Mutations in a nanobody designed against Eucestoda dynein light chain

The target was dynein light chain from Eucestoda, with the sequence: MPHQKAVVKTTDMPDDMQQFVVEVAFAAIKTGADNQGIASYVRDAVRHEYPGNWHCIVGTNFGSEVIHGKRGLIFFKLDKHGILLFRTV

The starting binder was a nanobody, numbered here sequentially along its chain: EVQLVESGGGLVQPGGSLRLSCAASGFTFSKRYMSWVRQAPGKGLEWVAVILNNGGLKDYVDSVKGRFTISRDNAKKSLYLQMNSLRAEDTAVYYCARLEYKPNEDGTITLVRGQGTLVTVSS

Backbone model:
């Protein structure tokens, strides 16, 4: 069993939403997606399940500051990947 | 308790087809994405396919694209993998699986899987 951890840096999402996002991102990484593929898959998965205009950025080292809707922000790290997901209006 | 029970494995010749099934219980199947992972002899785990809660988004590892199709039936709490054009390199134990992340714990992501079903592709 690989021992992988998610480190959530910032979020206003409820627990079940955080669970969904983290698990989907990990699955995308495991299927071999690059940063663009991870971002696309996570955004598409989230917009299937939750209303709003969703945006996703994936990289290994970046700063960010965004305006986001309520319960519509998570930034977390999975290994070397930083994953920012947020909803506007 | 979570239970995942795979079936449908067997011996098949190259170019043949198999359909794997997985019966799920102990969790709300319709709220969880699901995956198939496989382990070839002497190798590590490889994610083969993933499918969202309602079946609307699917993805595959490159080596099986166009040959394998993941599907689910949420009413029957079942996950499927249709495997066509099988090759010797597809020989593996196939597991029905999902990841589990619990936000209010130490951040560990674990693999929840069944006992697996063996697929052997050989002449």
């Amino acid at each position: 069993m690989p021992h992988q951890k998610a480190v959530v840096k910032t979020t206003d999402m409820p627990d079940d939403m955080q669970q969904f996002v983290v698990e989907v991102a990990f699955a995308a990484i495991k299927t071999g997606a690059d940063n663009q593929g991870i971002a696309s898959y996570v955004r598409d998965a989230v917009r299937h399940e939750y209303p709003g205009n969703w945006h996703c950025i994936v990289g290994t080292n970046f700063g960010s500051e965004v305006i986001h809707g309520k319960r519509g922000l998570i930034f977390f790290k999975l290994d070397k990947h930083g994953i920012l997901l947020f909803r506007t209006v | 308790e979570v239970q995942l029970v795979e079936s449908g494995g067997g011996l098949v010749q190259p170019g043949g087809s198999l359909r794997l099934s997985c019966a799920a219980s102990g969790f709300t199947f319709s709220k969880r994405y699901m995956s198939w992972v496989r382990q070839a002899p002497g190798k590590g785990l490889e994610w083969v396919a993933v499918i969202l809660n309602n079946g609307g988004l699917k993805d595959y590892v490159d080596s099986v694209k166009g040959r394998f199709t993941i599907s689910r039936d949420n009413a029957k709490k079942s996950l499927y993998l249709q495997m066509n054009s099988l090759r010797a390199e597809d020989t593996a134990v196939y597991y029905c699986a999902r990841l589990e992340y619990k936000p209010n714990e130490d951040g560990t992501i674990t693999l929840v899987r069944g006992q697996g079903t063996l697929v052997t592709v050989s002449s």

All structures and changes in binding were predicted by a computational model, and none was measured.

The first mutant changed V to I at position 50, in the binder's CDR2, and was about as likely to bind as the starting design, by the model. V50 had only grazed target A27, T31 and Y41, whereas the larger I50 packed against A27 and Y41. The closer fit brought no evident benefit, and the starting design remained the reference, the best design so far and the basis for the next mutant.

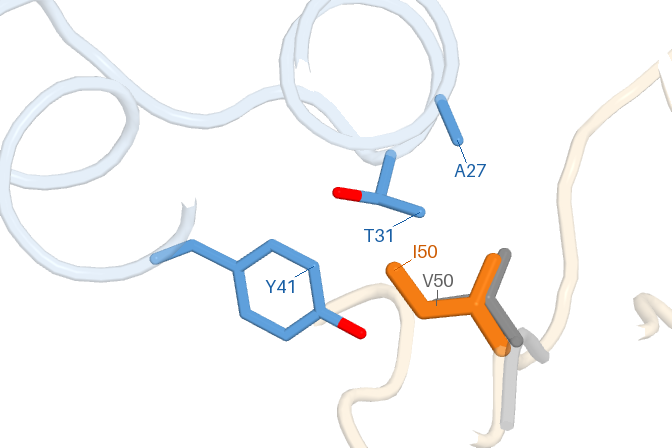
V to I at position 50 near target A27, T31 and Y41, with the old side chain in gray, the new one in orange and target residues in blue. These views use one predicted model apiece and draw its polar contacts as dashes; only those that persist from model to model count as bonds in the text.

Mutation of T to Y at position 108, in CDR3, left the predicted likelihood of binding essentially unchanged. The threonine had brushed target Q4 and K5. The tyrosine lay against K5, and binder Y33 picked up a contact with target V24. An aromatic ring can rest along a lysine's aliphatic stem, but that appeared to add little here, and the mutation was not kept.

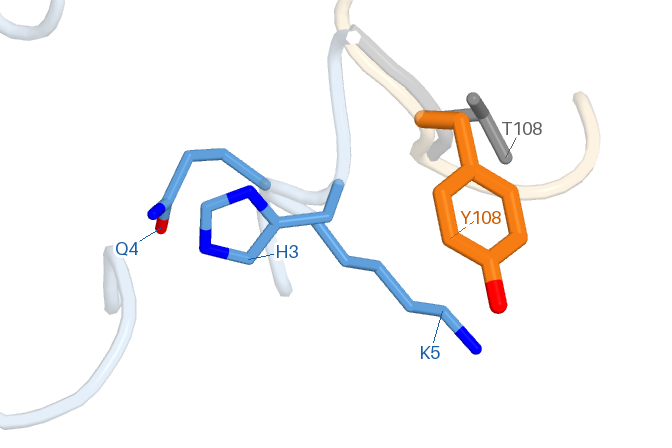
T to Y at position 108, with target H3, Q4 and K5.

With D to V at position 106, also in CDR3, the model rated the binder less likely to bind. Both side chains made only marginal contact with target K5. Elsewhere, binder Y33 gained target V24, while binder P103 lost its packing against target Q19. The aspartate may have offered a loose attraction to the lysine or helped shape the loop, and it was retained.

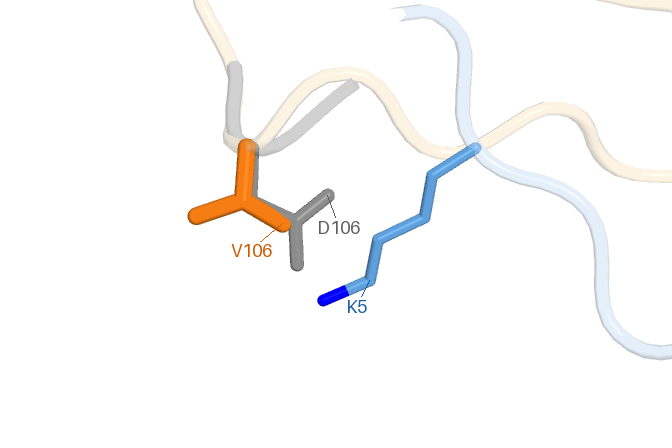
D to V at position 106, beside target K5.

The next mutant combined D to Y at position 59, in CDR2, with E to N at position 100, in CDR3, and was more likely to bind, by the model. D59 had scarcely reached target T31 and Y41, whereas Y59 packed against Y41. E100 had skimmed target E23, and N100 stayed similarly peripheral to Q19 and E23. Binder Y33 gained target V24, binder L57 traded target Y41 for H48, and binder L52 and L99 lost target H48 and A27, respectively.

The new aromatic contact may have helped, as may the removal of a negative charge near target E23, but neither mutation was tested alone. The double mutant became the reference.

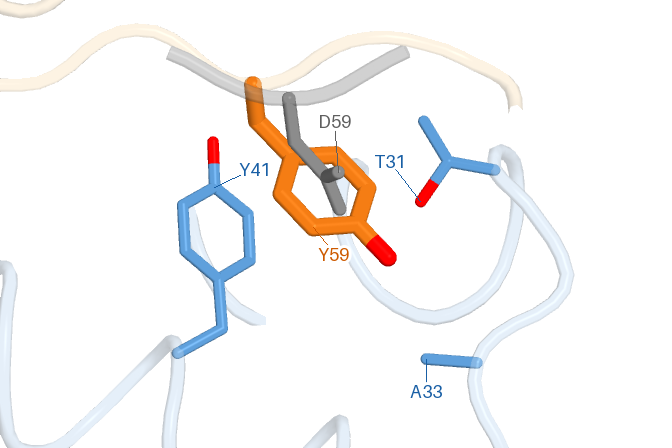
D to Y at position 59, with target T31, A33 and Y41.

Changing N to P at position 53, in CDR2, made no appreciable difference to predicted binding. In this reference N53 lay at the fringe of target F20 and E49, and the proline settled against F20. Binder Y33 exchanged its contacts with target E23 for packing and a hydrogen bond with target Y41, and binder L52 regained target H48. The gains and losses may have offset each other, and the reference stood.

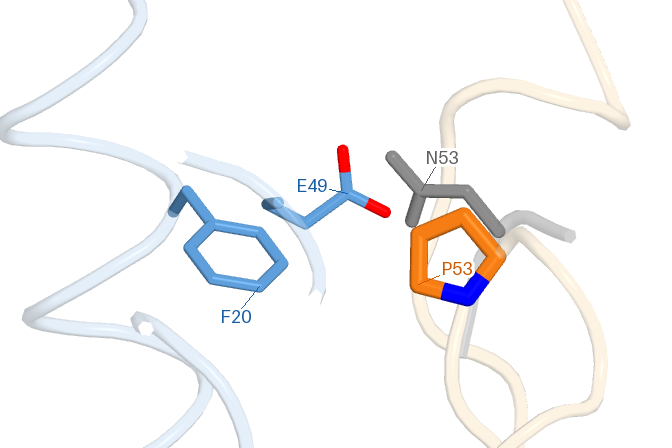
N to P at position 53, with target F20 and E49.

The neighboring mutation, N to K at position 54, produced a binder that the model found neither more nor less likely to bind. A lysine could in principle pair with target E49, but like the asparagine it made only glancing contact and formed no salt bridge. The sole gain was between binder L52 and target H48. N54 was kept.

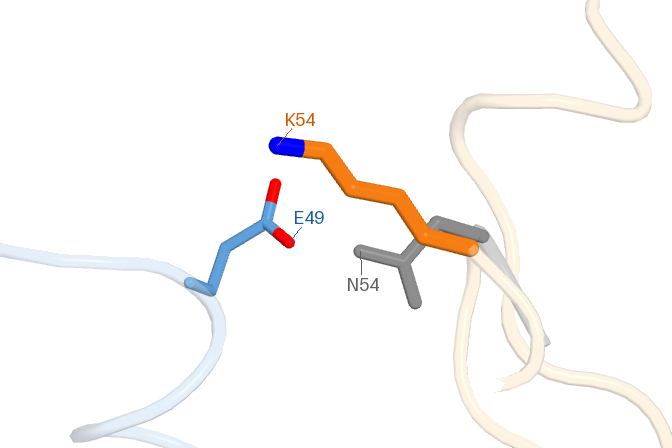
N to K at position 54, beside target E49.

Mutation of Y to Q at position 101, in CDR3, made binding far less likely in the model. The tyrosine had packed against target A6, Q19, V22 and E23, bridging a strand and a helix. Glutamine preserved the backbone hydrogen bonds to Q19 and E23 but packed only against V22. Binder N104 also lost its hydrogen bond to target D15, binder I109 shifted its packing from target V22 to Q4, and binder N53 gained target E49. The broad ring apparently filled a space that a narrower, polar side chain could not, and the mutant was discarded.

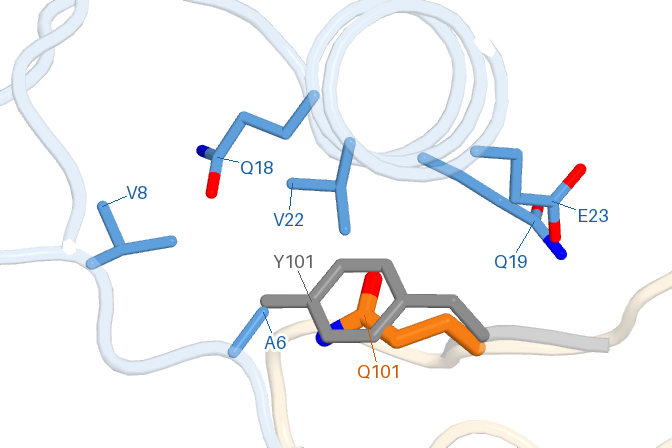
Y to Q at position 101, among target A6, V8, Q18, Q19, V22 and E23.

A mutant carrying L to K at position 52, in CDR2, was predicted to be less likely to bind. The leucine had rested on target A45, whereas the lysine formed a salt bridge with target E49. Binder Y33 moved from target E23 to F20, and binder L57 lost target D44. The new charge pair probably did not repay the loss of nonpolar packing and the disturbance to its neighbors, so L52 stayed.

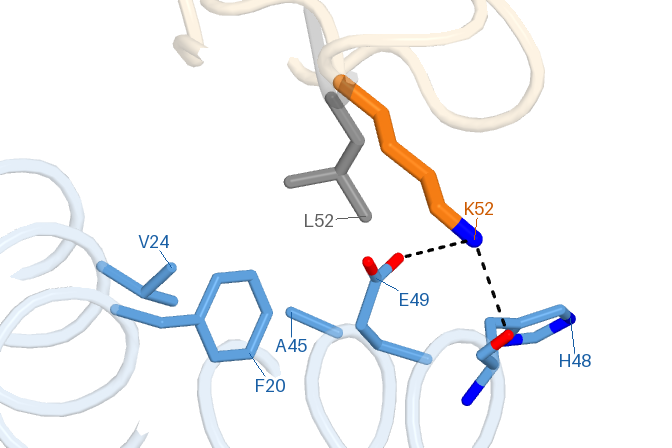
L to K at position 52, with target F20, V24, A45, H48 and E49.

Changing T to P at position 110, in CDR3, made the design more likely to bind, by the model. Neither residue held a consistent contact with the target, so the effect was presumably indirect. Binder N100 gained a backbone hydrogen bond to target E23, binder L52 regained target H48, and binder L57 returned from target H48 to Y41. Binder I109 lost its backbone hydrogen bond with target Q4 and its packing against V22. Proline restricts the backbone and may have favored a suitable loop shape, although these mixed contact changes did not establish a cause. This mutant became the reference.

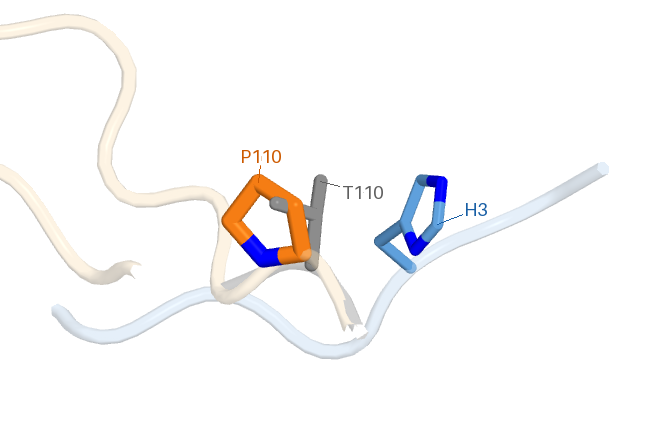
T to P at position 110, with target H3.

Two CDR3 mutations were then made together, N to Y at position 100 and Y to S at position 101, and the modelled likelihood of binding fell sharply. Y100 packed against target V22 and E23 in place of the earlier backbone hydrogen bond, but S101 kept none of the contacts that Y101 had made with target A6, Q19, V22 and E23. Binder P103 lost target D15 and Q18, and binder L57 lost target Y41. New contacts from binder I109 to target Q4 and A6, and from binder Y33 to target F20, did not compensate. The two effects could not be separated, but the result agreed with the earlier cost of replacing Y101. Neither mutation was kept.

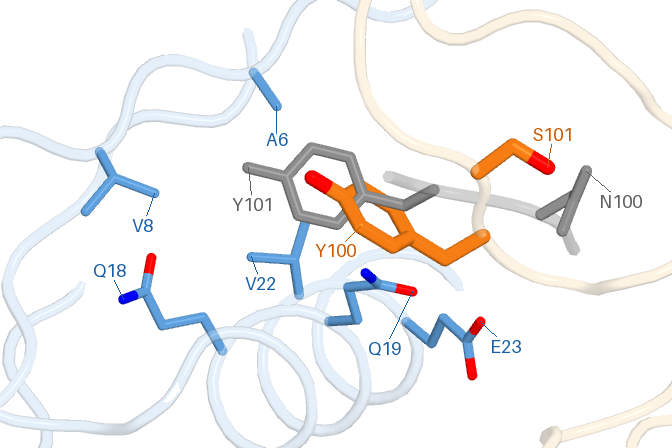
N to Y at position 100 and Y to S at position 101, with target A6, V8, Q18, Q19, V22 and E23.

The mutation of N to P at position 53 was repeated on the reference that now carried P110, and the predicted chance of binding stayed about level. Proline turned the asparagine's faint contacts with target F20 and E49 into packing against both, while binder Y33 lost target A27 and binder L57 lost target Y41. Closer local contact again came with losses nearby, and the reference was unchanged.

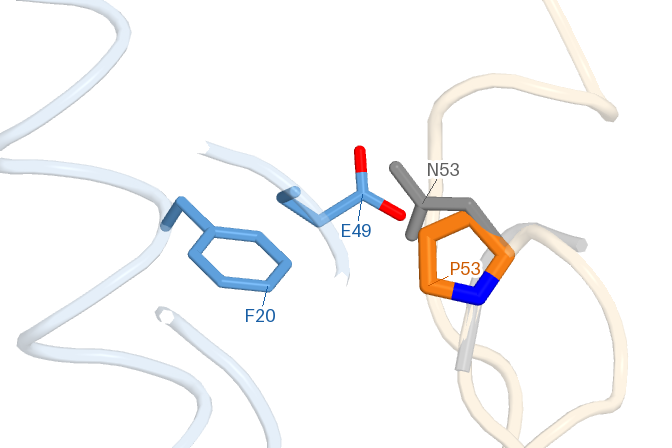
N to P at position 53, beside target F20 and E49.

Pairing R to G at position 32, in CDR1, with I to Y at position 109, in CDR3, gave a mutant far less likely to bind, by the model. R32 had formed a salt bridge with target E23, and I109 had packed against target F26. The mutant could not be placed reliably on the target, so its contacts were unknown. Loss of the charge pair, crowding by the larger tyrosine, or both could have been responsible. Both mutations were dropped.

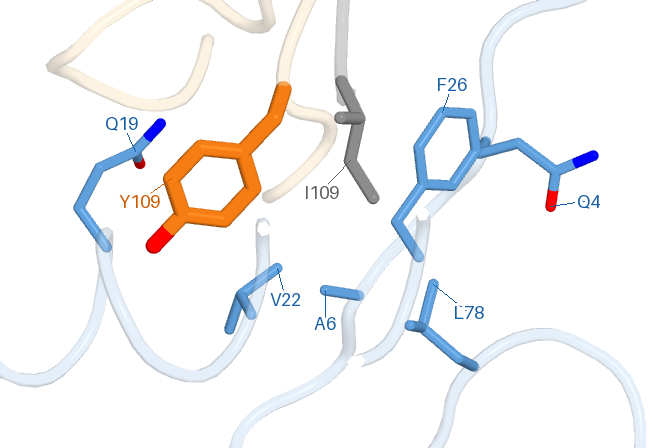
I to Y at position 109, with target Q4, A6, Q19, V22, F26 and L78.

Mutation of Y to K at position 33, in CDR1, greatly reduced the predicted likelihood of binding. Y33 had packed against target E23, V24, A27 and Y41 and formed a hydrogen bond with Y41. With lysine, the model found no dependable arrangement of the complex. A charged group was plausibly ill suited to this largely nonpolar patch, despite the nearby E23, and the mutant was set aside.

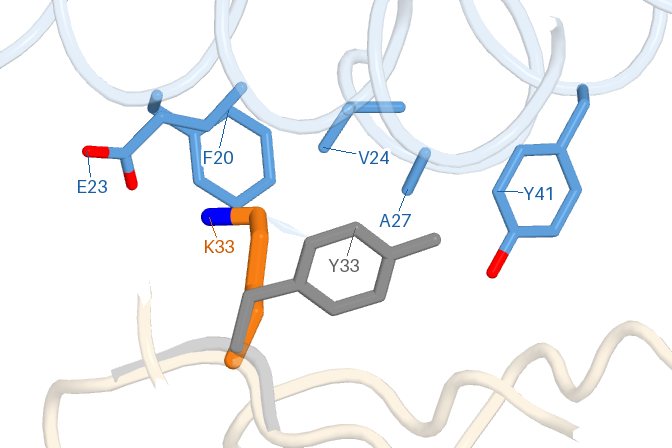
Y to K at position 33, overlaid on the earlier design's pose, with target F20, E23, V24, A27 and Y41.

A change of Y to L at position 33 yielded a design that the model judged more likely to bind. Leucine kept the packing against target V24 and A27 and gave up the contacts with E23 and Y41, including the hydrogen bond. That bond was evidently dispensable, and a smaller aliphatic side chain may have fitted the nonpolar face of the helix more comfortably. The leucine mutant became the reference.

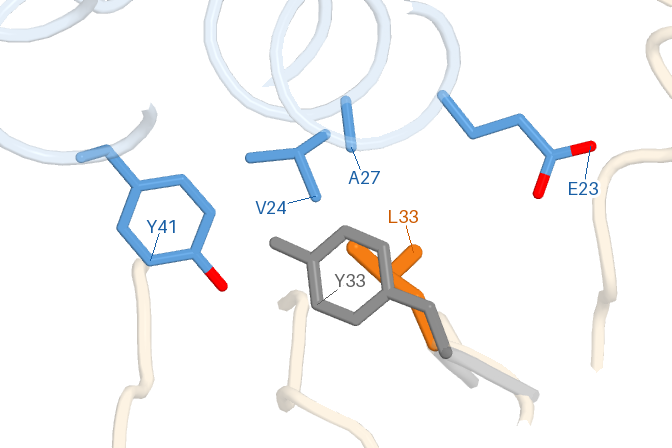
Y to L at position 33, with target E23, V24, A27 and Y41.

With L to V at position 33, binding was predicted to be about as likely as for the new reference. Valine packed against target F20 instead of V24 and A27. The patch thus seemed to accept either aliphatic residue, even with different contact partners. L33 was retained.

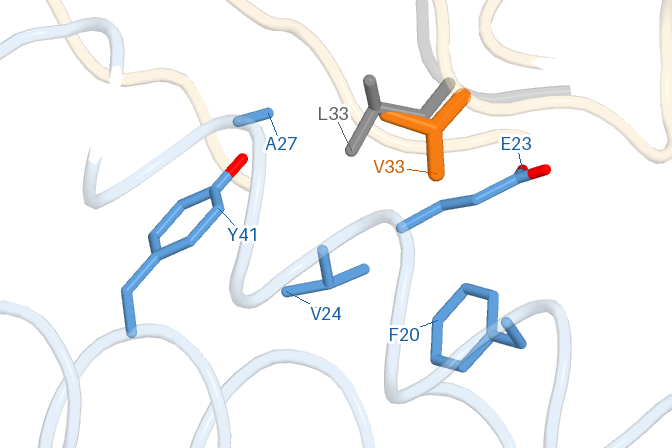
L to V at position 33, with target F20, E23, V24, A27 and Y41.

Mutation of I to M at position 109 left the binder less likely to bind, by the model. Methionine kept the isoleucine's contact with target F26 and also reached V22, while binder L52 lost target F20. That loss, or the cost of ordering a more flexible side chain, may have outweighed the added contact. The mutation was not carried forward.

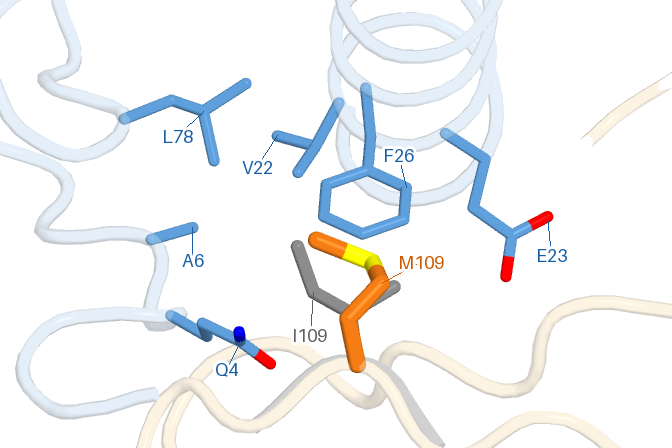
I to M at position 109, with target Q4, A6, V22, E23, F26 and L78.

The best design overall carried Y to L at position 33, D to Y at position 59, E to N at position 100 and T to P at position 110. By the model, it was far more likely to bind than the starting design, and its interface was predicted with confidence. Its sequence was: EVQLVESGGGLVQPGGSLRLSCAASGFTFSKRLMSWVRQAPGKGLEWVAVILNNGGLKYYVDSVKGRFTISRDNAKKSLYLQMNSLRAEDTAVYYCARLNYKPNEDGTIPLVRGQGTLVTVSS

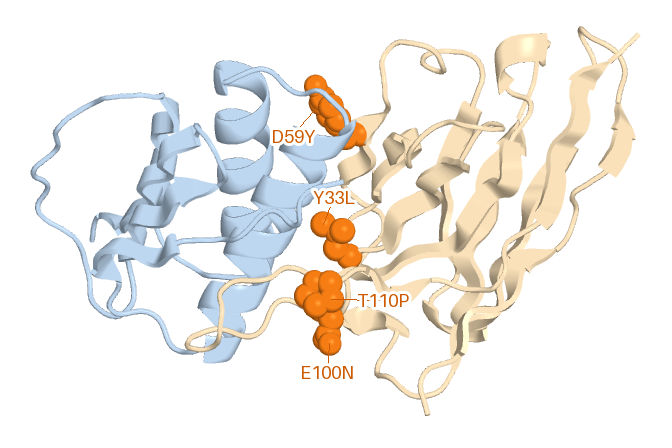
The whole final complex, with the target in pale blue, the binder in pale orange and the side chains that differ from the start as orange spheres.

Taken together, the predictions favored a binder that covered the target's helices with nonpolar and aromatic side chains. The clearest preferences were for tyrosine at binder position 101, spanning target A6, Q19, V22 and E23, and for leucine or valine at position 33, on the patch formed by target F20, V24 and A27. Leucine was preferred to lysine at position 52, against target F20 and A45, and isoleucine to methionine at position 109, against target F26. Binder Y59, beside target Y41, and the neutral N100, beside target E23, were favored as a pair, while P110 helped without a lasting contact of its own. Binder R32 supplied a salt bridge to target E23, though it was never mutated alone, and binder W47, L57, L99 and P103 provided further packing that was not tested.

The predictions disfavored smaller polar residues at binder position 101, lysine at positions 33 and 52, valine in place of D106, and glycine at 32 combined with tyrosine at 109. Extra packing at positions 50, 53 and 108 brought no clear predicted gain, so an added contact was not by itself a sign of a better design.